Side-chain replacements in a nanobody against an HxlR family regulator

The target is a DNA-binding HxlR family transcriptional regulator from Sphingomonadaceae: MAKDEALATAQAILAAKWSMQVLRVLAKGPARFSRIKAAVPAISANILTRRLRSLEEAGIIGLTSLPPPADRLVYVLTPLGEGVRPILLSIEQWASQFPQQATPGSEPANHPQED

The starting binder is a nanobody (VHH) of 123 residues: AVQLQASGGGFVQPGGSLRLSCAASGFDIRRATMGWFRQAPGKEREFVSVILVRQGITTYADSVKGRFTISRDNSKNTVYLQMNSLRAEDTATYYCAAKLYEDFDKDGGYSYWGQGTQVTVSS

This is the structural model for those sequences.
């Protein structure tokens, strides 16, 4: 019973829209709200707030001061949240095997309109 | 209303110890990030230590690592700063601060500040 609850919790964390994208940002380093929002531009501020609250309540992220700057707060992965890193790496490795569109000069273009 | 009351300051000789307390009211510290800061006369306020109370994760300024310890007592809704091996440069007004998790939707620093408690280290 407890093992089933823990697995369901882990699955729900990963299944929530935007959670992996947010966690991927934090896996690269501590970040303020505005930096996370900029790195995941499709997420609304309201949804980002709810995801950060859910992830904090699950104990996988936290909000802390890192010196410097002394009085600014940043989101970080907790020790429990570090367990997501192998999962994110596996997803990246799998995704690297997907076929890409063969357009050599298009990597700087975000093509949100036709896409 | 959210209030933070810092206490436990005083006069102490170099090498001595003090323990500061930050009693919180109006919120549960388990739903907050709690920090200690200090300000000496004529200087900018500087970070001392932080605790993510729910997770128990702590961080310290380099100048106090190994000498200061932040902790909490959830039953008293209080965080502490144990200061050992005190030096003259630790002389300052010490402030506790809180960021409540309900404020996650905003950049910035701590939302609530105590009035401070004076620590004076001199022979």
């Amino acid at each position: 019973m407890a093992k089933d609850e823990a697995l369901a919790t882990a699955q729900a964390i990963l299944a929530a829209k935007w959670s992996m994208q947010v966690l991927r940002v934090l896996a690269k380093g501590p970040a303020r709200f505005s930096r996370i929002k900029a790195a995941v531009p499709a997420i609304s501020a309201n949804i980002l707030t709810r995801r950060l609250r859910s992830l904090e309540e699950a104990g996988i992220i936290g909000l802390t001061s890192l010196p410097p700057p002394a009085d600014r707060l940043v989101y970080v992965l907790t020790p429990l949240g570090e367990g997501v890193r192998p999962i994110l790496l596996s997803i990246e490795q799998w995704a690297s095997q997907f076929p890409q569109q063969a357009t050599p000069g298009s990597e700087p273009a975000n093509h949100p309109q036709e896409d | 209303a959210v209030q933070l009351q810092a206490s436990g300051g005083g006069f102490v000789q170099p090498g001595g110890s003090l323990r500061l307390s930050c009693a919180a009211s109006g919120f549960d510290i388990r739903r907050a990030t709690m920090g200690w800061f200090r300000q000496a006369p004529g200087k900018e306020r500087e970070f001392v230590s932080v605790i993510l109370v729910r997770q128990g994760i702590t961080t310290y300024a380099d100048s106090v690592k190994g000498r200061f310890t932040i902790s909490r007592d959830n039953s008293k809704n209080t965080v502490y700063l144990q200061m050992n091996s005190l030096r003259a440069e630790d002389t300052a007004t010490y402030y506790c601060a809180a960021k409540l998790y309900e404020d996650f939707d905003k950049d910035g620093g701590y939302s609530y500040w105590g009035q401070g408690t004076q620590v004076t280290v001199s022979s």

The site spans a helical face of the target, including Phe33, Ser34, Arg53, Glu56 and Glu57, and neighbouring strands that carry Leu63, Ser65, Leu73 and Tyr75. Numbering is sequential along each chain and follows no antibody scheme. All structures and binding outcomes here are computed, and none has been checked by experiment. Each candidate is built on the best design so far, called the parent sequence, and compared with it.

We begin with F104A in CDR3, and the predicted verdict is beneficial. The binder's Phe104 lies against target Leu52, Arg53, Glu56, Leu63 and Tyr75, whereas alanine makes no lasting contact. Elsewhere, binder Gln55 gains a hydrogen bond to the backbone of target Glu56, and binder Lys106 meets target Thr49. These gains do not clearly explain why losing the ring helps. This candidate becomes the parent sequence.

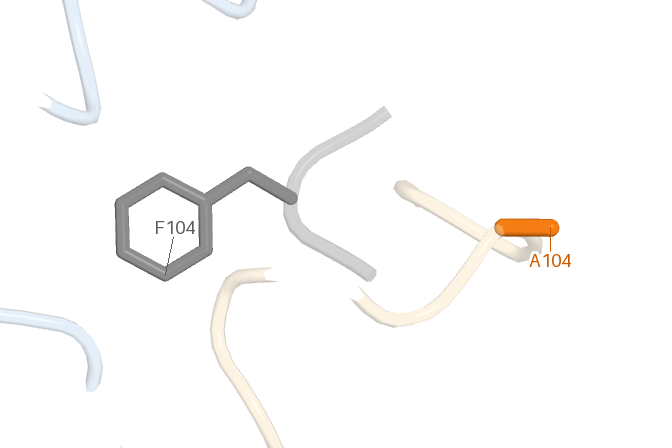
F104A, with the old binder laid onto the new pose, the old side chain gray and the new one orange; target residues, blue in close-ups, are too distant to be drawn here. In every panel, a dashed line is a polar contact in that particular model; the text counts only contacts that most of the models share.

The expected effect of Y110L on affinity is strongly detrimental. Tyr110 in CDR3 hydrogen-bonds to target Ser65 and also rests on target Asp71 and Leu73. Leucine offers neither ring nor hydroxyl, and the binder no longer has a reliable placement. The parent sequence stays.

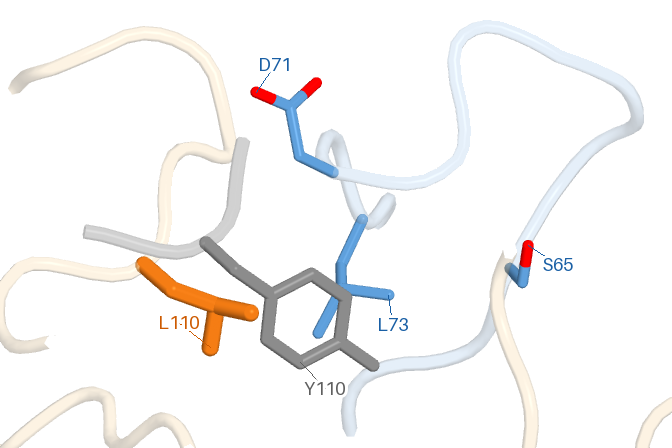
Y110L beside target Ser65, Asp71 and Leu73.

With D107F/Y110W on the binder, predicted affinity falls far below that of the parent sequence. Asp107 in CDR3 hydrogen-bonds to target Ser34 and to the backbone of target Phe33 and Ser34, which a phenylalanine side chain cannot do. Tryptophan keeps position 110 aromatic but is bulkier and lacks the hydroxyl. No dependable complex emerges, and either replacement could be responsible.

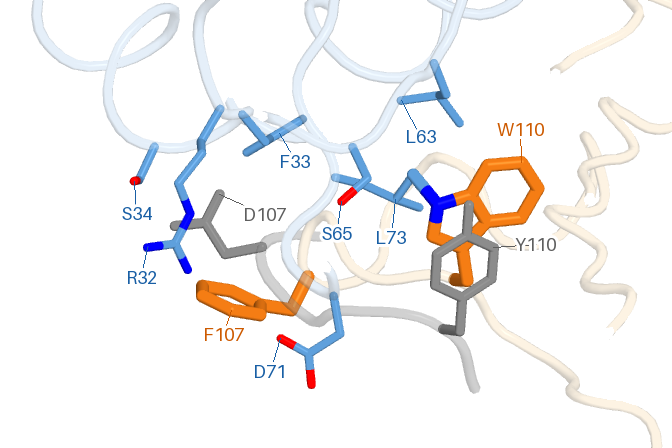
D107F/Y110W with target Arg32, Phe33, Ser34, Ser65 and Leu73 among the residues drawn.

In the calculations, K99R/A104F/D105G appears to boost binding. The restored Phe104 again covers target Leu52, Arg53, Glu56, Leu63 and Tyr75. Beside it, Gly105 replaces an aspartate that had no stable partner. Binder Arg99 keeps the lysine's contact with target Leu73 but not Leu63. The CDR3 backbone gains hydrogen bonds from Glu102 to target Arg53 and from Gly108 to target Leu73, while binder Lys106 loses its packing. Glycine may let the loop seat the ring more comfortably, although no single replacement can be credited. All three are carried forward.

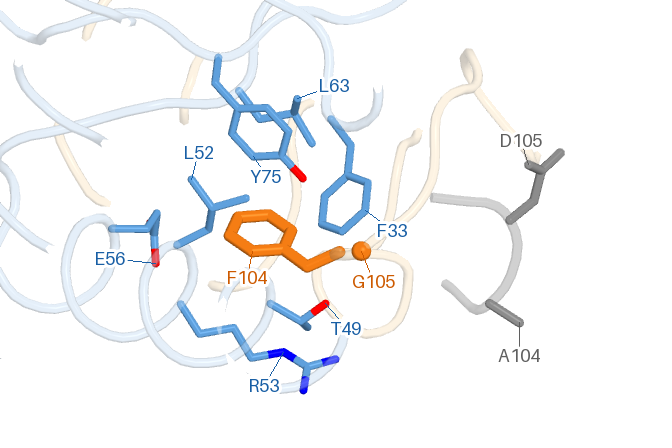
A104F/D105G, with the old binder laid onto the new pose, near target Phe33, Thr49, Leu52, Arg53, Glu56, Leu63 and Tyr75.

Once Y110S is introduced, the binder is predicted to hold the target far more loosely, and its position becomes uncertain. Serine keeps a hydroxyl but is probably too short to reach target Ser65 or cover target Leu73. Together with the leucine result, this suggests that neither a hydroxyl nor hydrophobic bulk is enough alone.

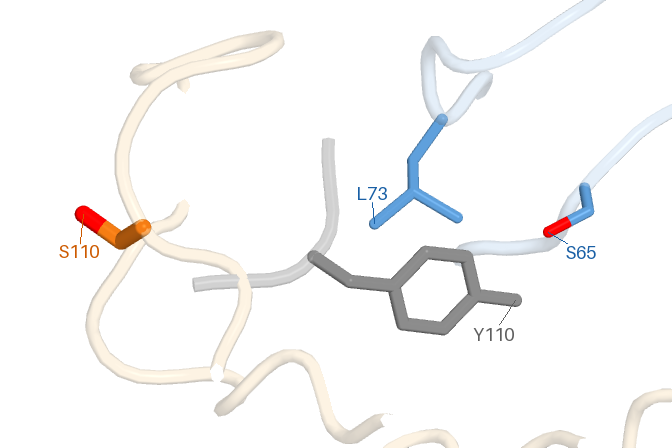
Y110S laid onto the earlier design's pose, with target Ser65 and Leu73.

Consider D107L, which is modelled to worsen binding greatly. In the parent sequence, binder Asp107 forms a salt bridge with target Arg32 as well as hydrogen bonds to target Phe33 and Ser34. Leucine is similar in shape but nonpolar, and the model finds no convincing way to dock it. The carboxylate is therefore the likely requirement.

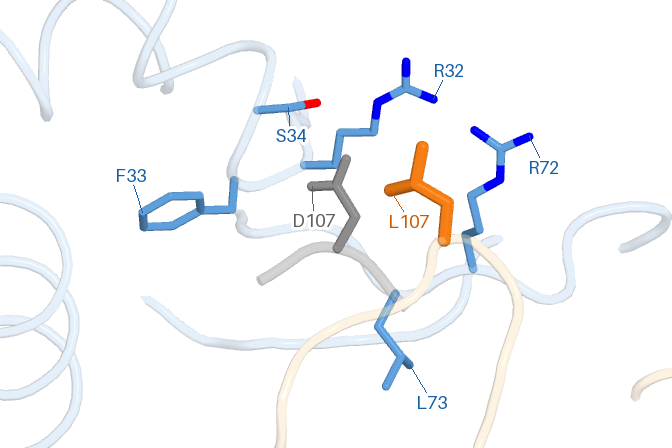
D107L laid onto the earlier design's pose, with target Arg32, Phe33, Ser34, Arg72 and Leu73.

For V50S/R54K/G108Y, the computed verdict is strongly detrimental. In CDR2, Ser50 gives up the valine's contact with target Ser65, and Lys54 loses the arginine's salt bridge to target Glu56. In CDR3, Tyr108 only grazes target Leu63 and Leu73, without the glycine's backbone hydrogen bond. The binder shifts, and its Gln55 lets go of target Glu56. A new salt bridge from binder Arg99 to that glutamate evidently does not compensate.

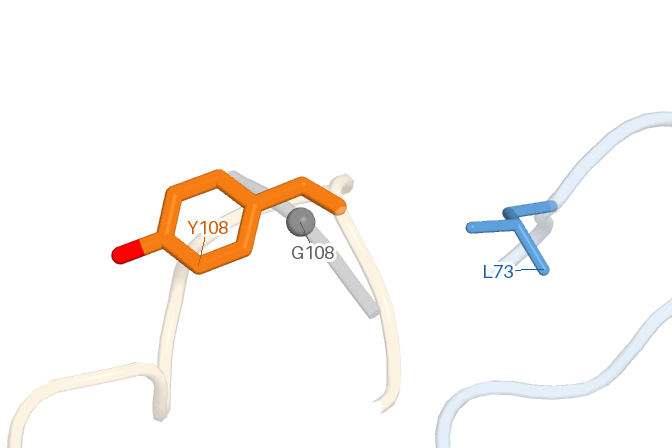
G108Y near target Leu73, with the old binder laid onto the new pose.

The predicted effect of V50L/Y110F on affinity is a large loss. Binder Val50 and Tyr110 both touch target Ser65, so this candidate enlarges one of its neighbours and removes the hydroxyl from the other. Crowding or the missing hydrogen bond could be at fault, but there is no trustworthy structure to tell us which.

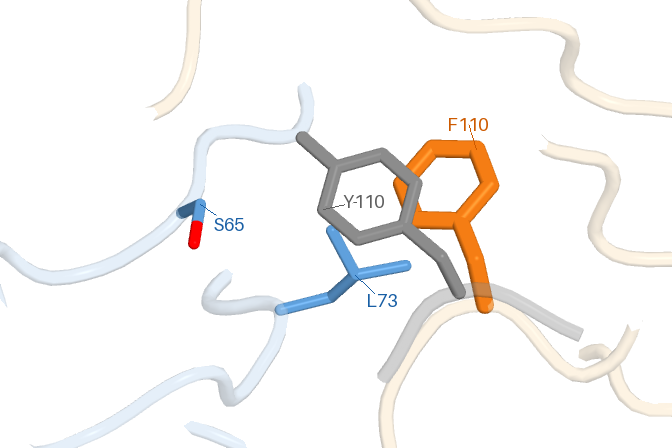
Y110F beside target Ser65 and Leu73.

With L52D/K106S on the binder, modelled affinity decreases relative to the parent sequence. The binder's Leu52, in CDR2, lies along target Gly62, Leu63 and Thr64. Aspartate trades that packing for a hydrogen bond to the backbone of target Leu63 and brings a negative charge close to target Glu56. Binder Ser106, like the lysine before it, makes only glancing contact. Other contacts are exchanged, including loss of the bond from binder Gly108 to target Leu73. Charge repulsion may contribute, but the two replacements are not separated.

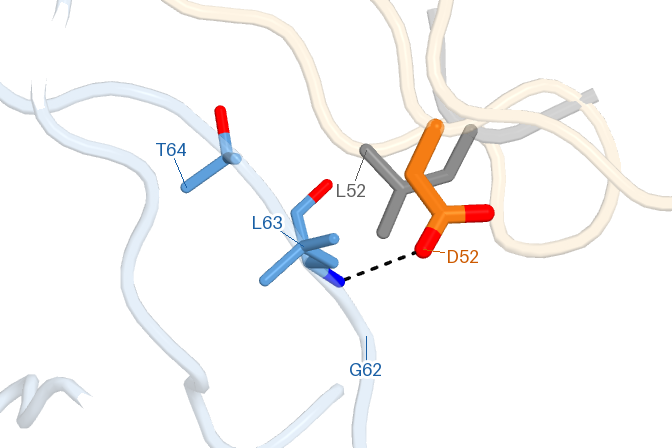
L52D beside target Gly62, Leu63 and Thr64.

By prediction, R99K/G105L appears to compromise binding severely. Binder Lys99 reaches both target Leu63 and Leu73, and binder Leu105 settles against target Phe33 and Thr49, which glycine only brushed. The contacts thus do not explain the loss. One possibility is that the loop needs the backbone freedom of glycine.

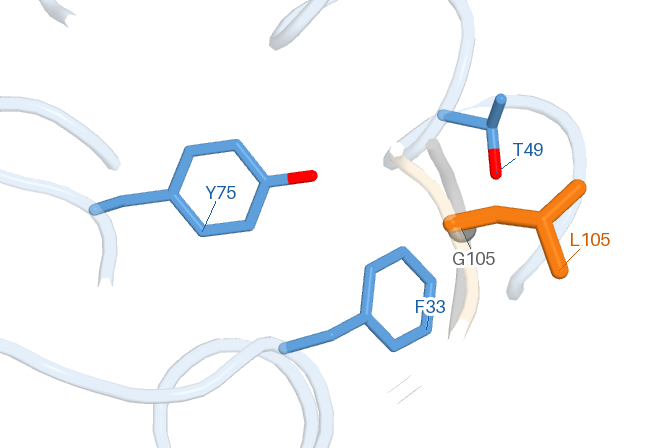
G105L with target Phe33, Thr49 and Tyr75.

Once L52S/Q55K/R99T is made, the binder is expected to bind much more loosely. Its Ser52 scarcely reaches the target strand that leucine covered, and its Lys55 loses both of the glutamine's hydrogen bonds to target Glu56, despite having a complementary charge. Binder Thr99 still touches target Leu73. The CDR2 losses are a plausible cause, though not an isolated one.

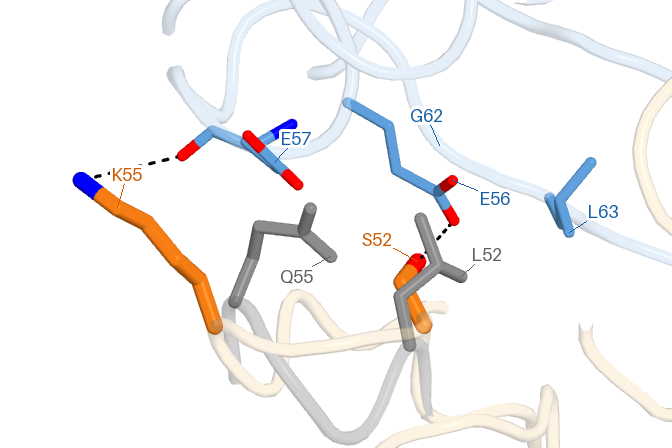
L52S/Q55K, with the old binder laid onto the new pose, near target Glu56, Glu57, Gly62 and Leu63.

Consider V50H/Q55N/R99L, which sharply worsens predicted binding. Histidine puts a larger, polar ring where valine met target Ser65. Asparagine shortens the amide side chain that reached target Glu56, and leucine removes the charge from the side chain on target Leu73. The binder cannot be placed with confidence, so we cannot apportion the damage.

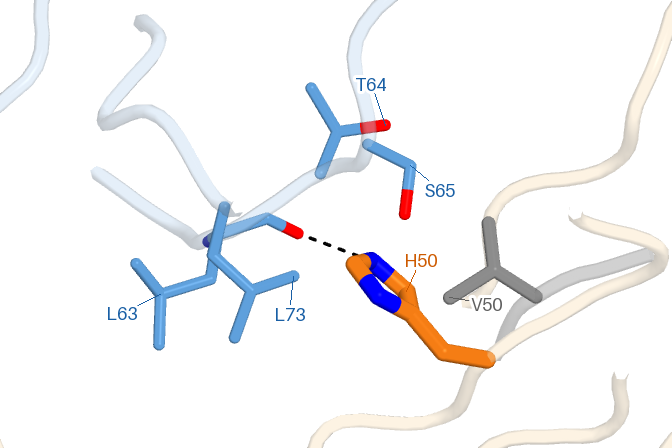
V50H with target Leu63, Thr64, Ser65 and Leu73.

For D28T/L52D, the computed verdict is beneficial. Binder Asp52 again bonds to the backbone of target Leu63, this time without a close approach to target Glu56. Position 28 in CDR1 has no persistent target contact before or after, but nearby Arg31 gains salt bridges to target Glu56 and Glu57. Binder Val50 also reaches target Thr64, while binder Thr33, Ile57 and Tyr101 each lose a contact. Removing the charge of Asp28 may free Arg31, although neither replacement is tested alone. Both enter the parent sequence.

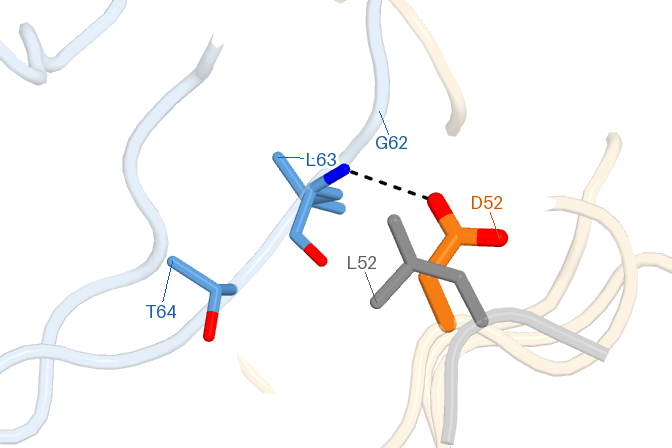
L52D shown with target Gly62, Leu63 and Thr64.

The expected effect of R54K/Y101F/G108P on affinity is strongly detrimental. Binder Lys54 keeps a hydrogen bond to the backbone of target Glu57 but loses the arginine's hold on target Glu56. Binder Arg31 and Gln55 each lose a bond to that glutamate too. Binder Phe101 now leans on it, Arg99 forms a salt bridge with it, and Pro108 covers target Leu63, Leu73 and Tyr75. These gains seem to be worth less than the original polar network.

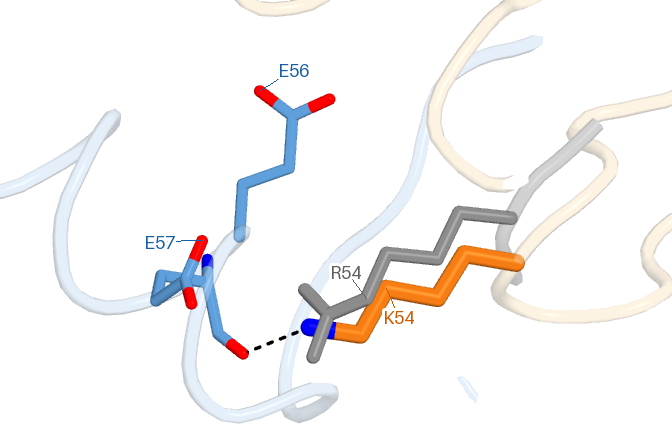
R54K beside target Glu56 and Glu57.

With Q55Y/F104A/K106A on the binder, computed affinity drops far below that of the parent sequence. The candidate removes the amide that bonds to target Glu56 and the ring that spans the target's helix and strands. It also removes a positive charge near target Arg53, which might otherwise be welcome. No reliable complex remains to inspect.

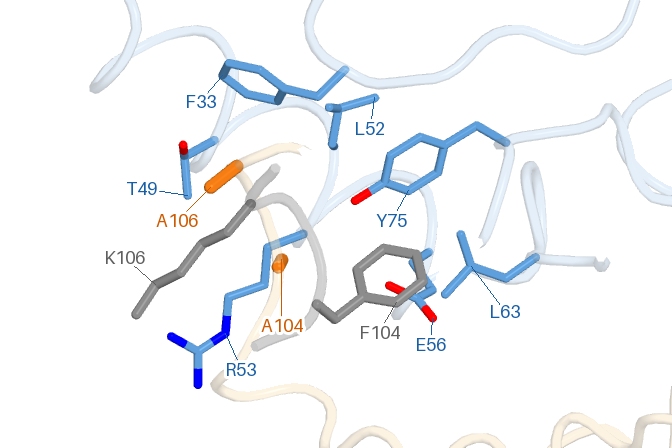
F104A/K106A with target Phe33, Thr49, Leu52, Arg53, Glu56, Leu63 and Tyr75.

In the model, R54V appears to compromise binding badly. Valine touches target Glu56 but cannot reproduce the arginine's salt bridge or its hydrogen bonds to the backbone of target Glu56 and Glu57. Binder Arg31 also loses its bridge to target Glu57. This single replacement suggests that the acidic patch favors the reach, charge and multiple hydrogen-bond donors of arginine.

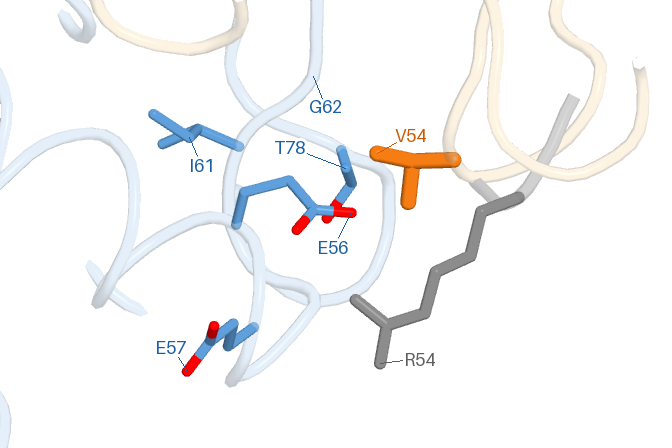
R54V with target Glu56, Glu57, Ile61, Gly62 and Thr78.

Once F104A is applied to the current parent sequence, the binder is predicted to bind far more loosely. Here the ring reaches target Ile61 and Gly62 as well as its earlier partners, and alanine merely skims the area. Binder Arg31 and Arg54 also lose their salt bridges to target Glu56. The same replacement was favorable in the starting design, so its effect depends on the surrounding sequence. The ring may now be better seated and help to support the neighbouring salt bridges.

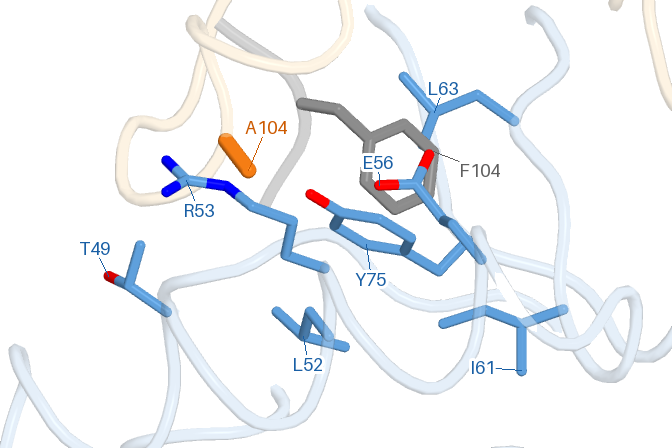
F104A with target Thr49, Leu52, Arg53, Glu56, Ile61, Leu63 and Tyr75.

Consider V50F/G105V/D107L, which greatly worsens modelled binding and leaves the pose unresolved. In the parent sequence, binder Val50 sits against target Thr64 and Ser65, the backbone of binder Gly105 bonds to target Thr49 and Tyr75, and binder Asp107 rests on target Phe33. Added bulk may crowd the first two sites, and D107L was already unfavorable alone in an earlier parent sequence.

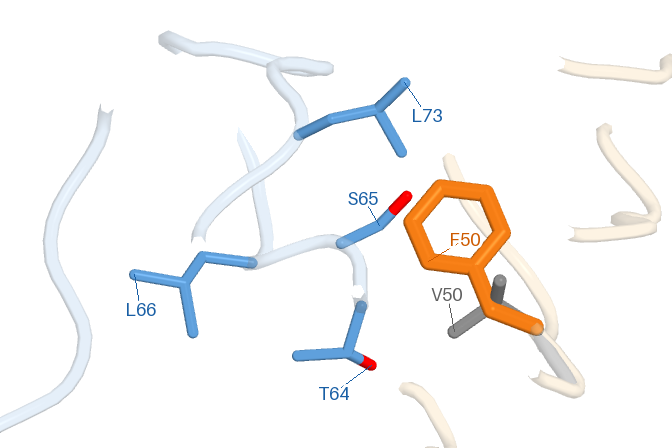
V50F laid onto the earlier design's pose, with target Thr64, Ser65, Leu66 and Leu73.

For R31K/G108P, the predicted verdict is detrimental. Binder Lys31 keeps the positive charge but loses the salt bridges to target Glu56 and Glu57, and binder Arg54 loses its bond to the backbone of target Glu56. Binder Pro108 adds packing against target Leu73 and Tyr75. The weaker polar network is a likely cause, though proline may also constrain CDR3.

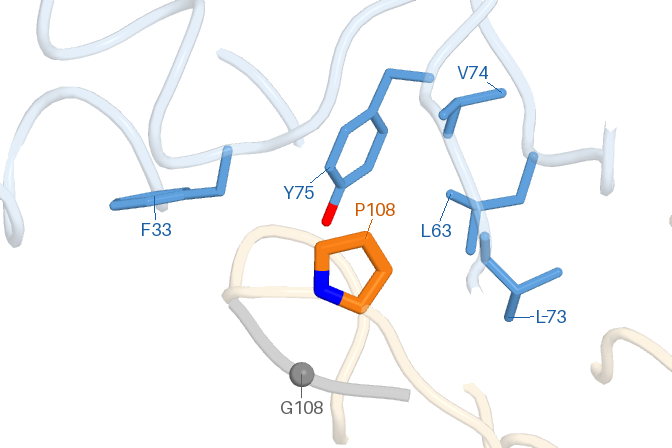
G108P with target Phe33, Leu63, Leu73, Val74 and Tyr75.

The best design overall carries D28T/L52D/K99R/D105G and is predicted to bind far better than the start, with a confidently modelled interface. Its sequence is: AVQLQASGGGFVQPGGSLRLSCAASGFTIRRATMGWFRQAPGKEREFVSVIDVRQGITTYADSVKGRFTISRDNSKNTVYLQMNSLRAEDTATYYCAARLYEDFGKDGGYSYWGQGTQVTVSS

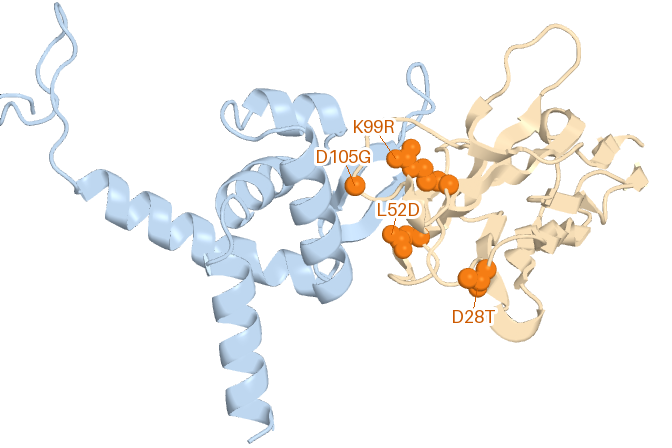
The whole final complex, with the target pale blue, the binder pale orange and side chains that differ from the start as orange spheres.

The predictions favor a binder that surrounds target Glu56 and Glu57 with long hydrogen-bond donors, namely Arg31 in CDR1 and Arg54 and Gln55 in CDR2. Along the target's strands, they favor a compact Val50 and a Tyr110 that offers a hydroxyl to target Ser65 and a ring to target Leu73. Binder Arg99 lies on target Leu63 and Leu73. Binder Asp52 bonds to the strand backbone, but it is favored only in the candidate that also carries Thr28.

In the middle of CDR3, the preferred arrangement is an aromatic Phe104 between the target's helix and strands, a Gly105 whose backbone approaches target Thr49 and Tyr75, and a polar Asp107 near target Phe33. The predictions argue against hydrophobic replacements at binder positions 54 and 107 and against replacing Tyr110. Less directly, because these changes come only in combinations, they also argue against lysine at positions 31, 54 or 55 and extra bulk at 50, 105 or 108.